A minibinder for an Acidobacteriota DUF1828 domain-containing protein

The binder covers a mixed surface on its target, a DUF1828 domain-containing protein from Acidobacteriota. Strands and a neighbouring helix supply a largely nonpolar patch, while polar and charged groups, many on loops and helices, make up the rest of the site.

Target sequence: MSQNFQAGDFLIFQIESGYGLLRILAVDETEDGTIWHLAAYNEMFMDIDSADAAIENFNNLTISYPHLALTNRAFESTQVARMKNEPLENEDLKAFVEWQDNLHRKVSDLSVRLLLGLR

Starting binder, 64 residues: NNYFYPYGPGFTLPEVIAMILDDIAQLLRKLQNASPESRERLIAMIEQYLEDLERVVEMLEAEQ

A model of the two together, with the target as the first chain:
């Protein structure tokens, strides 16, 4: 069953030694395809239950990358599972809004593992 | 090659297949002690890897 992703979703993705955590900031559906806007957290987890517990206190999580823009194939290559959804606040979106105002809005075609140099 | 680079450039298609299988194997080992919710998340990730595996196999077939 395919997952239905939306803004505010926490996402978990696999790395060699465990799991990383992302958050969807926005999903931009364009004529040329979907652009996925994400934040990446600094914390890594040994299992999914530990990530789930950390999300319950998500204000204690540390942002390592406040905004990433990915092509649809980069997002699909990241191999995510959808976790809890929480409403976004204006502070969560600041870096994304700054990206929107940039004339040379760059979108990455690399999975999150590759983009962040994670194995 | 037009395939996405989940593992970076410089790998042959058989090497990419082996890496996908290794990642799936890690997830399968986690299933043994997973809570019901963790099991659902692991299965979702495995399903995505299986879709990528199908694409890489199709690319390999096209080389013939």
């Amino acid at each position: 069953m395919s997952q239905n992703f939306q803004a505010g979703d926490f996402l978990i993705f696999q790395i060699e030694s465990g799991y990383g955590l992302l958050r969807i900031l926005a999903v931009d559906e364009t004529e040329d395809g979907t652009i996925w806007h994400l934040a990446a957290y600094n914390e890594m987890f040994m299992d999914i239950d530990s990530a789930d517990a950390a999300i319950e206190n998500f204000n204690n999580l540390t942002i390592s990358y406040p905004h990433l823009a990915l092509t649809n194939r980069a997002f699909e290559s990241t191999q995510v599972a959808r976790m809890k959804n929480e409403p976004l606040e204006n502070e969560d979106l600041k870096a994304f809004v700054e990206w929107q105002d940039n004339l040379h809005r760059k979108v990455s075609d690399l999975s999150v593992r590759l983009l962040l140099g994670l194995r | 090659n037009n395939y996405f680079y989940p593992y970076g450039p410089g790998f042959t298609l058989p090497e990419v297949i082996a890496m996908i299988l290794d990642d799936i194997a890690q997830l399968l080992r986690k299933l043994q002690n997973a809570s019901p919710e963790s099991r659902e998340r692991l299965i979702a990730m495995i399903e995505q890897y299986l879709e990528d595996l199908e694409r890489v196999v199709e690319m390999l077939e096209a080389e013939q």

All structures and outcomes here are computed predictions, and none has been tested experimentally.

The starting binder presents two helices. From the first, Asp23 and Leu27 meet target Gln14. From the second, Ser38, Arg41 and Leu42 gather around target Ile48, Met45 covers target Ile12 and Ala81, and Gln48, Tyr49 and Asp52 meet target Gln79. Each candidate is made from the current lead, the best design so far, and compared with it.

1. The S38E variant is predicted to bind the target less well than the starting design. Binder Ser38, early in the second helix, rests against target Ile48 and hydrogen-bonds to target Asp49. The variant cannot be placed reliably, but a longer, negative side chain plausibly suits that acidic neighbour poorly. The starting design remains the current lead.

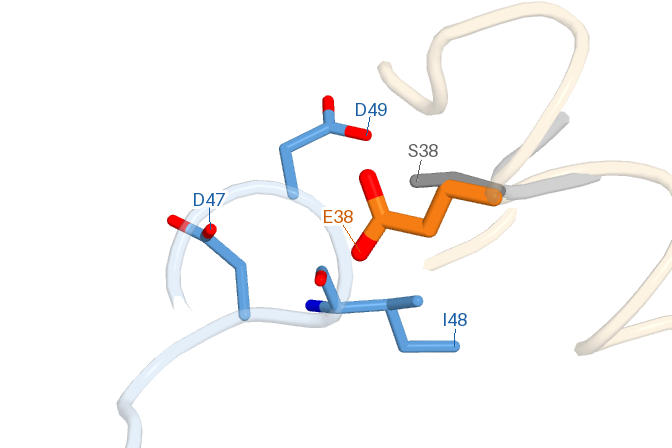
S38E overlaid on the earlier pose near target Asp47, Ile48 and Asp49, with the old side chain gray, the new one orange and target residues blue. Each close-up shows one of several predicted models, with close polar atoms joined by dashes; the text follows the consensus of the predictions, so the two can differ.

2. With F4Y, predicted binding rises sharply. Binder Phe4, in the N-terminal loop, only grazes target Ser77, whereas tyrosine adds a hydroxyl and hydrogen-bonds to it. Nearby, binder Pro6 gains contact with target Arg73 and a backbone-to-backbone hydrogen bond with target Ser111, and binder Tyr7 bonds to target Gln79. Better anchoring of the loop appears to outweigh losses on the first helix, including the salt bridge from Asp23 to target Arg113. F4Y is carried forward.

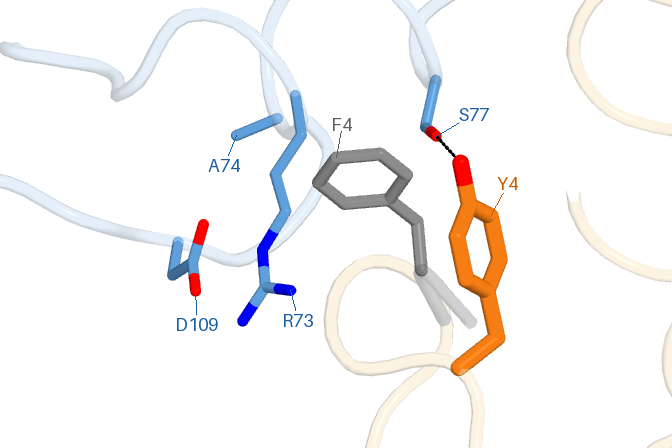
F4Y with target Arg73, Ala74, Ser77 and Asp109.

3. K30R is predicted to be an improvement. Binder Lys30, on the first helix, makes only slight contact with target Tyr19 and Met46. Arginine lies against target Gln14, Gly18 and Tyr19, and hydrogen-bonds to Gln14 and the backbone of Ile15, Glu16 and Gly18. Its flat guanidinium group offers several donors, which probably suits this target loop. Binder Gln26 and Leu42 also gain contacts, and binder Tyr49 switches its hydrogen bond from target Gln14 to Arg113. K30R joins the current lead.

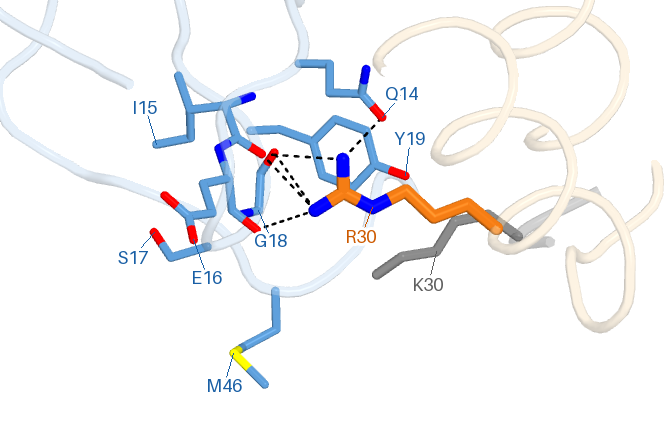
K30R with target Gln14 through Tyr19 and Met46.

4. Set against the current lead, the Q26R variant is far inferior in modelled binding. Binder Gln26, on the first helix, leans on target Gln14, and the variant has no dependable pose. A second arginine one turn from binder Arg30 may crowd or repel it.

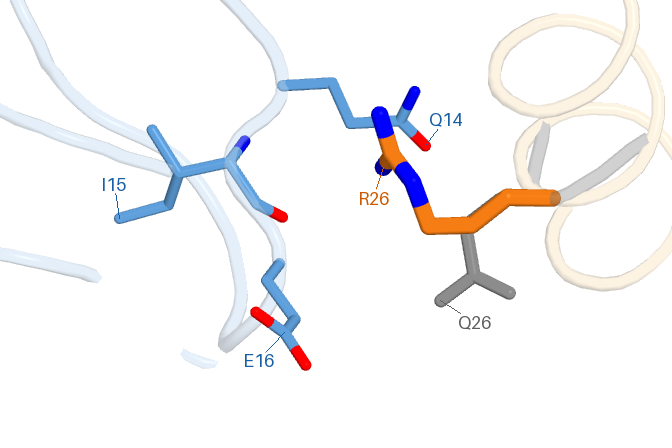
Q26R overlaid on the earlier pose near target Gln14, Ile15 and Glu16.

5. The D23P variant is expected to bind much worse. Binder Asp23 hydrogen-bonds through its backbone to target Gln14, and with proline no convincing complex emerges. Proline lacks the amide hydrogen that a helix relies on and may distort the first helix, though losing the aspartate could itself matter.

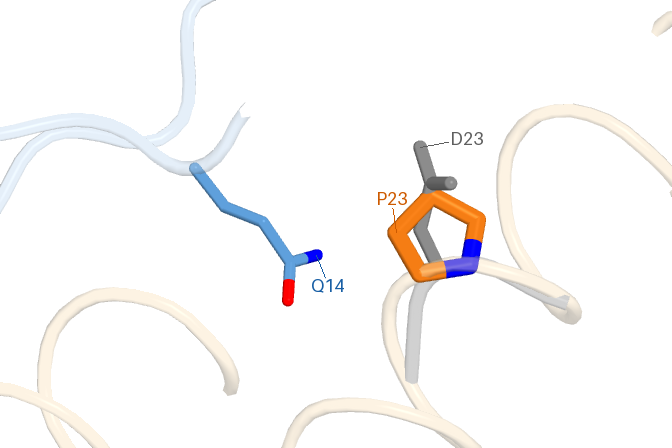
D23P overlaid on the earlier pose beside target Gln14.

6. With Y49H, computed binding drops steeply. Binder Tyr49, on the second helix, lies against target Gln79 and hydrogen-bonds to target Arg113. The variant's placement is uncertain. Histidine is also aromatic and polar, but is probably too short to serve both partners.

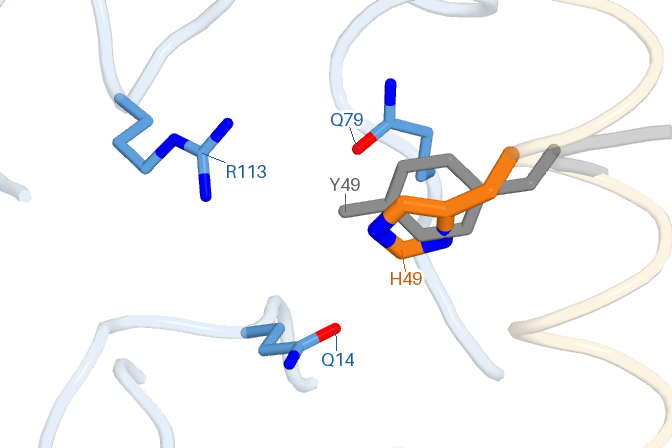
Y49H with target Gln14, Gln79 and Arg113.

7. L42F is a large predicted setback. Binder Leu42, on the second helix, fits against target Tyr19 and Ile48, while phenylalanine leaves the binding mode unresolved. Both residues are nonpolar, so the likely problem is a rigid ring too bulky for the space.

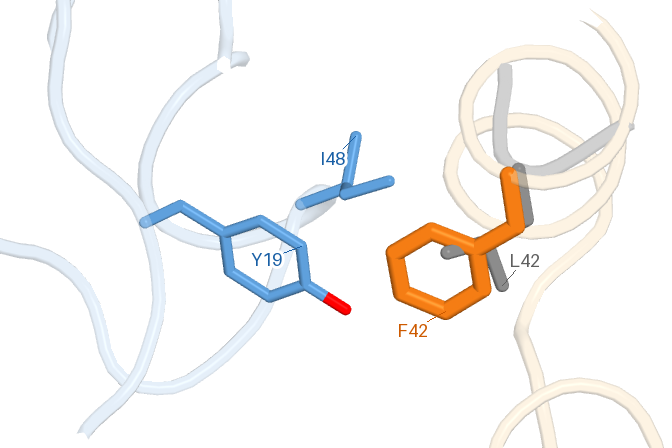
L42F overlaid on the earlier pose near target Tyr19 and Ile48.

8. Compared with the current lead, the Y5K variant is superior in predicted binding. Binder Tyr5, in the N-terminal loop, touches target Arg73 and Asp109. Lysine keeps only the Asp109 contact, where its positive charge is plausibly welcome, although no salt bridge appears there. Binder Tyr4 now rests on target Arg73, and binder Arg41 gains a salt bridge to target Asp52. The improvement comes despite binder Arg55 approaching the like-charged target Arg73. Y5K is kept alongside F4Y and K30R.

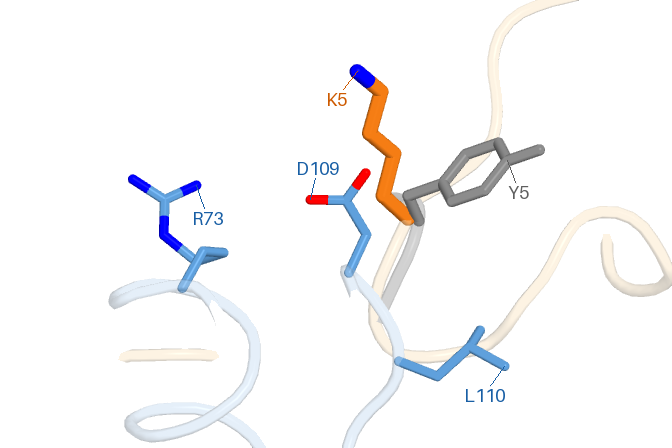
Y5K with target Arg73, Asp109 and Leu110.

9. The A44Y variant is predicted to bind far worse. Binder Ala44, on the second helix, just brushes target Gln3 and Ala81. Tyrosine contacts target Gln79 and hydrogen-bonds to its side chain and backbone, but the binder sits in a different pose. The ring probably cannot fit the original arrangement, so its new bonds come at the expense of the wider interface.

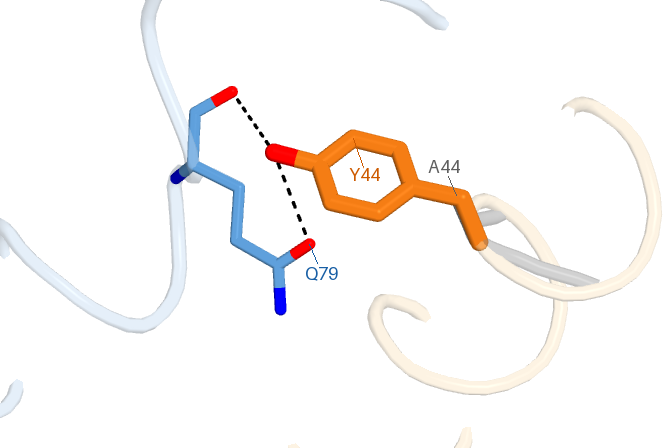
A44Y beside target Gln79, with the old binder overlaid on the new pose.

10. With S35Y, modelled binding falls a long way. Binder Ser35, in the loop between the helices, hydrogen-bonds to target Asp49. No reliable pose is found with tyrosine, whose hydroxyl probably lies too far from the backbone to stand in for serine's.

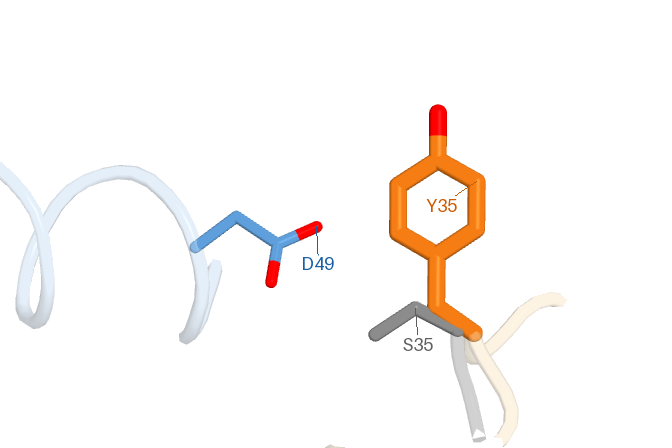
S35Y beside target Asp49.

11. P6E is computed to be a major setback. Binder Pro6 nestles against target Arg73, Ala74 and Ser77 while its backbone bonds to target Ser111. Glutamate forms a salt bridge with Arg73 and a hydrogen bond with Ser77, but the Ser111 link disappears, as do the contacts of binder Tyr4 with Arg73 and Ser77. Proline's rigidity seems to organize this loop in a way that a charge pair cannot replace.

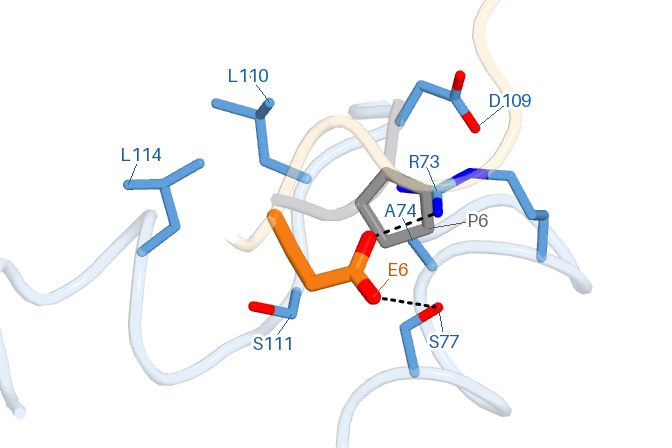
P6E with target Arg73, Ala74, Ser77 and Ser111.

12. Against the current lead, the Q48E variant shows far inferior predicted binding. Binder Gln48, on the second helix, rests on target Gln79, and the variant has no trustworthy placement. Glutamate is nearly the same shape, which suggests that the added charge or the lost amide donor is responsible.

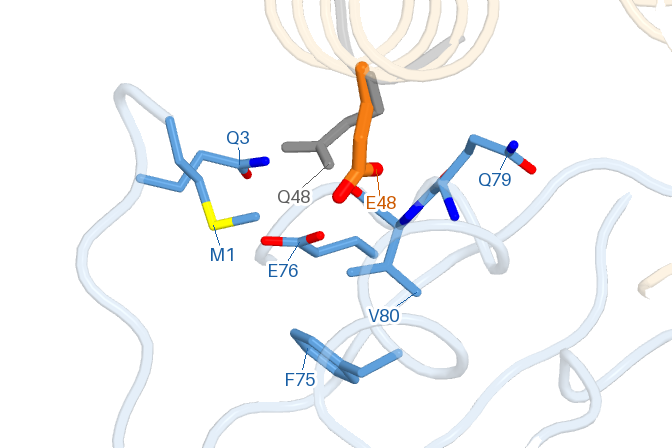
Q48E overlaid on the earlier pose near target Glu76, Gln79 and Val80.

13. The D52V variant is expected to bind much more weakly. Binder Asp52, on the second helix, hydrogen-bonds to target Ser77 and Gln79. Valine can make neither bond and only skims target Glu76. The pose shifts, binder Tyr4 loses its bond to target Ser77, and binder Lys5 leaves target Asp109. The aspartate may help hold both helix and loop in position.

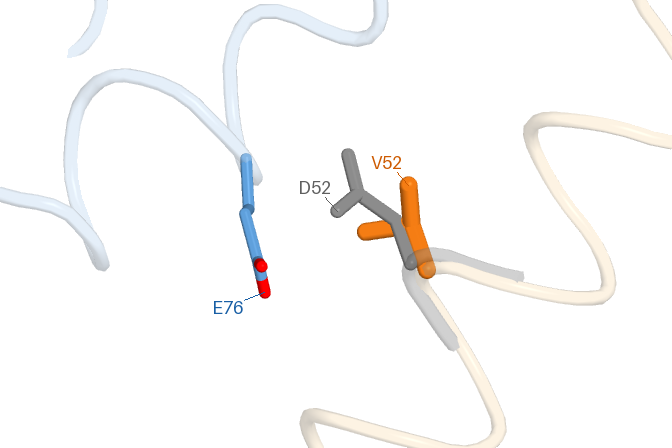
D52V beside target Glu76, with the old binder overlaid on the new pose.

14. With Y7R, predicted binding drops heavily. In the current lead, binder Tyr7, in the N-terminal loop, makes only glancing contact with target Ser77, Gln79 and Leu114, yet the arginine variant cannot be positioned with confidence. These contacts do not explain so large a loss.

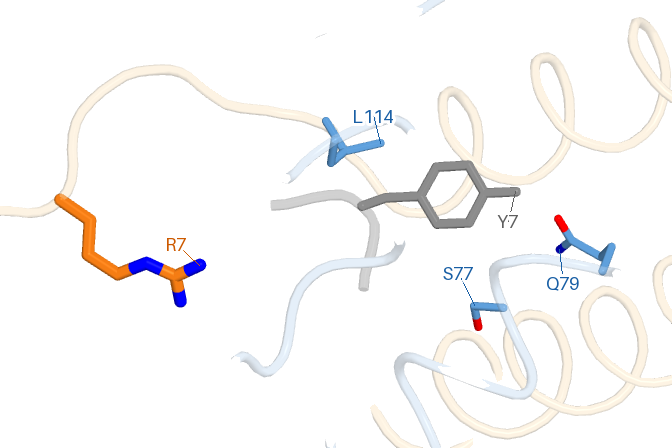
Y7R overlaid on the earlier pose near target Ser77, Gln79 and Leu114.

15. M45S is a severe setback in the prediction. Binder Met45, midway along the second helix, covers target Ile12, Tyr19 and Ala81. The variant finds no well-defined pose, probably because a short, polar serine leaves this nonpolar patch unfilled.

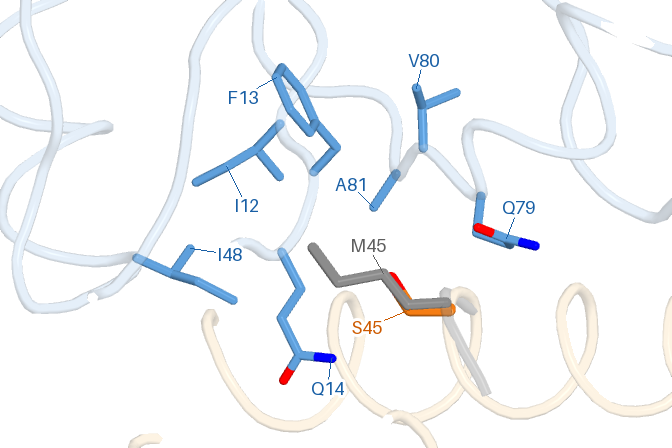
M45S overlaid on the earlier pose near target Ile12, Phe13 and Ala81.

16. Beside the current lead, the R41E variant is far inferior in computed binding. Binder Arg41, on the second helix, stretches across target Ile48, Ala81 and Met83, forms a salt bridge with target Asp52 and bonds to the backbone of target Arg82. The variant's pose is unresolved. Glutamate presumably covers less surface, cannot donate that hydrogen bond and repels the aspartate.

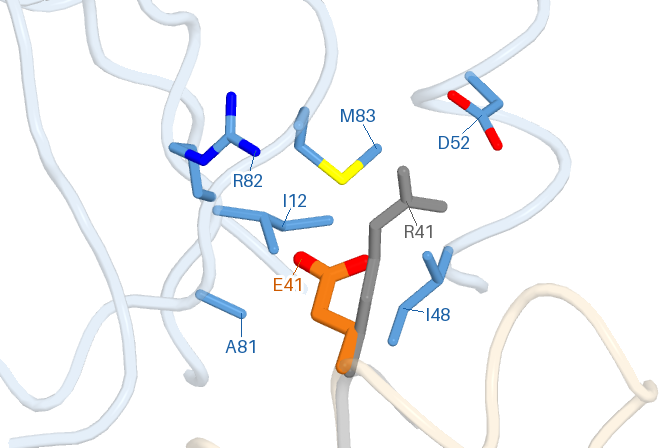
R41E overlaid on the earlier pose near target Ile48, Asp52, Ala81, Arg82 and Met83.

17. The D23N variant is modelled as binding far worse. Binder Asp23 bonds to target Gln14 through its backbone, which asparagine could equally do, yet no reliable complex results. The contacts leave this unexplained. Taken with D23P, it hints that the negative charge matters, perhaps through attraction to target Arg113, its partner in the starting design.

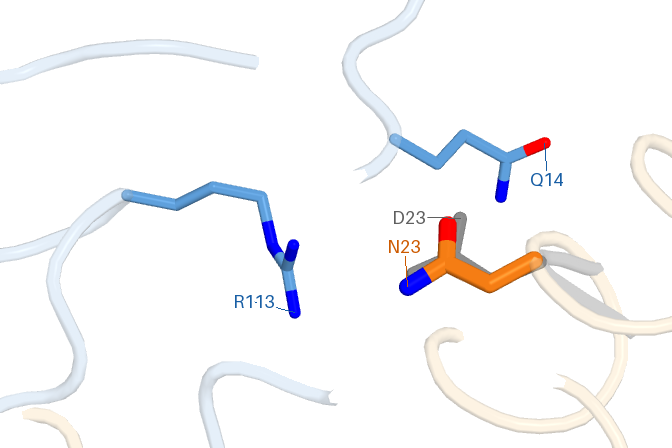
D23N overlaid on the earlier pose near target Gln14 and Arg113.

18. With P6D, expected binding falls sharply. Aspartate hydrogen-bonds to target Ser77 and Ser111, but lacks the backbone pairing of binder Pro6 with Ser111 and its contacts with target Arg73 and Ala74. Binder Tyr4 again loses its hold, and binder Asp52 no longer bonds to target Ser77. Both acidic replacements suggest that loop shape counts for more here than added polar contacts.

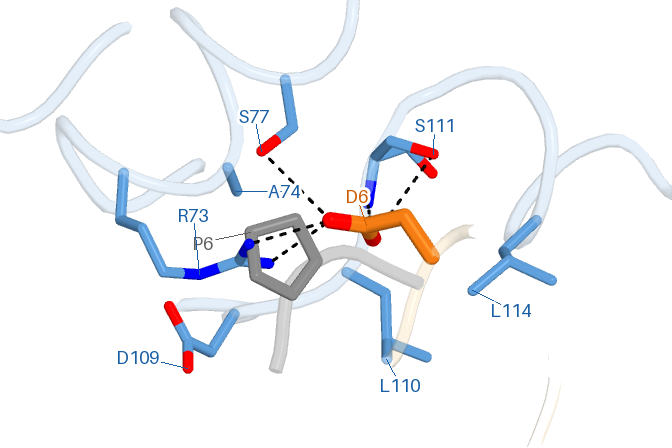
P6D with target Arg73, Ala74, Ser77 and Ser111.

19. D52Y is predicted to be a large setback. Tyrosine lies against target Glu76 and Ser77 without making the hydrogen bonds of binder Asp52 to target Ser77 and Gln79. As with valine, binder Tyr4 also loses its bond to Ser77. Surface contact apparently cannot replace this polar network.

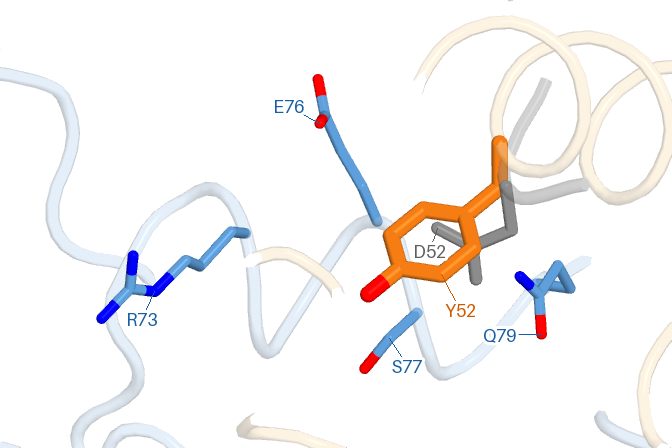
D52Y with target Arg73, Glu76, Ser77 and Gln79.

The best design overall is F4Y+Y5K+K30R, reached with candidate 8. It is predicted to bind far better than the starting design, and its interface is modelled with confidence.

Final binder: NNYYKPYGPGFTLPEVIAMILDDIAQLLRRLQNASPESRERLIAMIEQYLEDLERVVEMLEAEQ

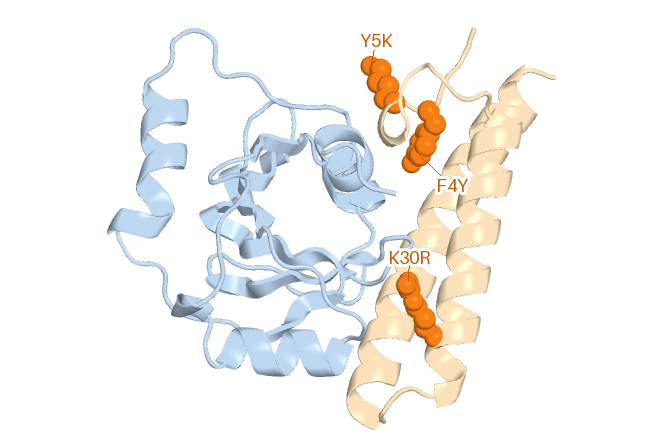
The whole final complex, with the target pale blue, the binder pale orange and the side chains that differ from the start shown as orange spheres.

The predictions favor a binder that engages this target with its N-terminal loop as well as both helices. In the loop, they favor Tyr4 for its hydrogen bond to target Ser77, a positive Lys5 beside target Asp109, and a rigid Pro6 whose backbone pairs with target Ser111. On the first helix, they favor Arg30, whose donors reach target Gln14 and the backbone of the loop that follows it.

On the second helix, the preferred nonpolar contacts come from Leu42 and Met45, which together cover target Ile12, Tyr19, Ile48 and Ala81. At one end, the small hydroxyl side chains of binder Ser35 and Ser38 suit target Asp49, and the long, positive binder Arg41 suits target Asp52. At the other, the binder's neutral Gln48, far-reaching Tyr49 and short, acidic Asp52 suit target Ser77, Gln79 and Arg113.

The predictions argue against aromatic bulk at binder positions 35, 42, 44 and 52, acidic side chains at 6, 38, 41 and 48, and arginine at 7 and 26. They also favor keeping binder Asp23 and Tyr7, however modest their contacts look. A new hydrogen bond or salt bridge is not enough by itself: the favored substitutions are accompanied by gains at other binder positions, while those that change the pose or dislodge Tyr4 lower predicted binding.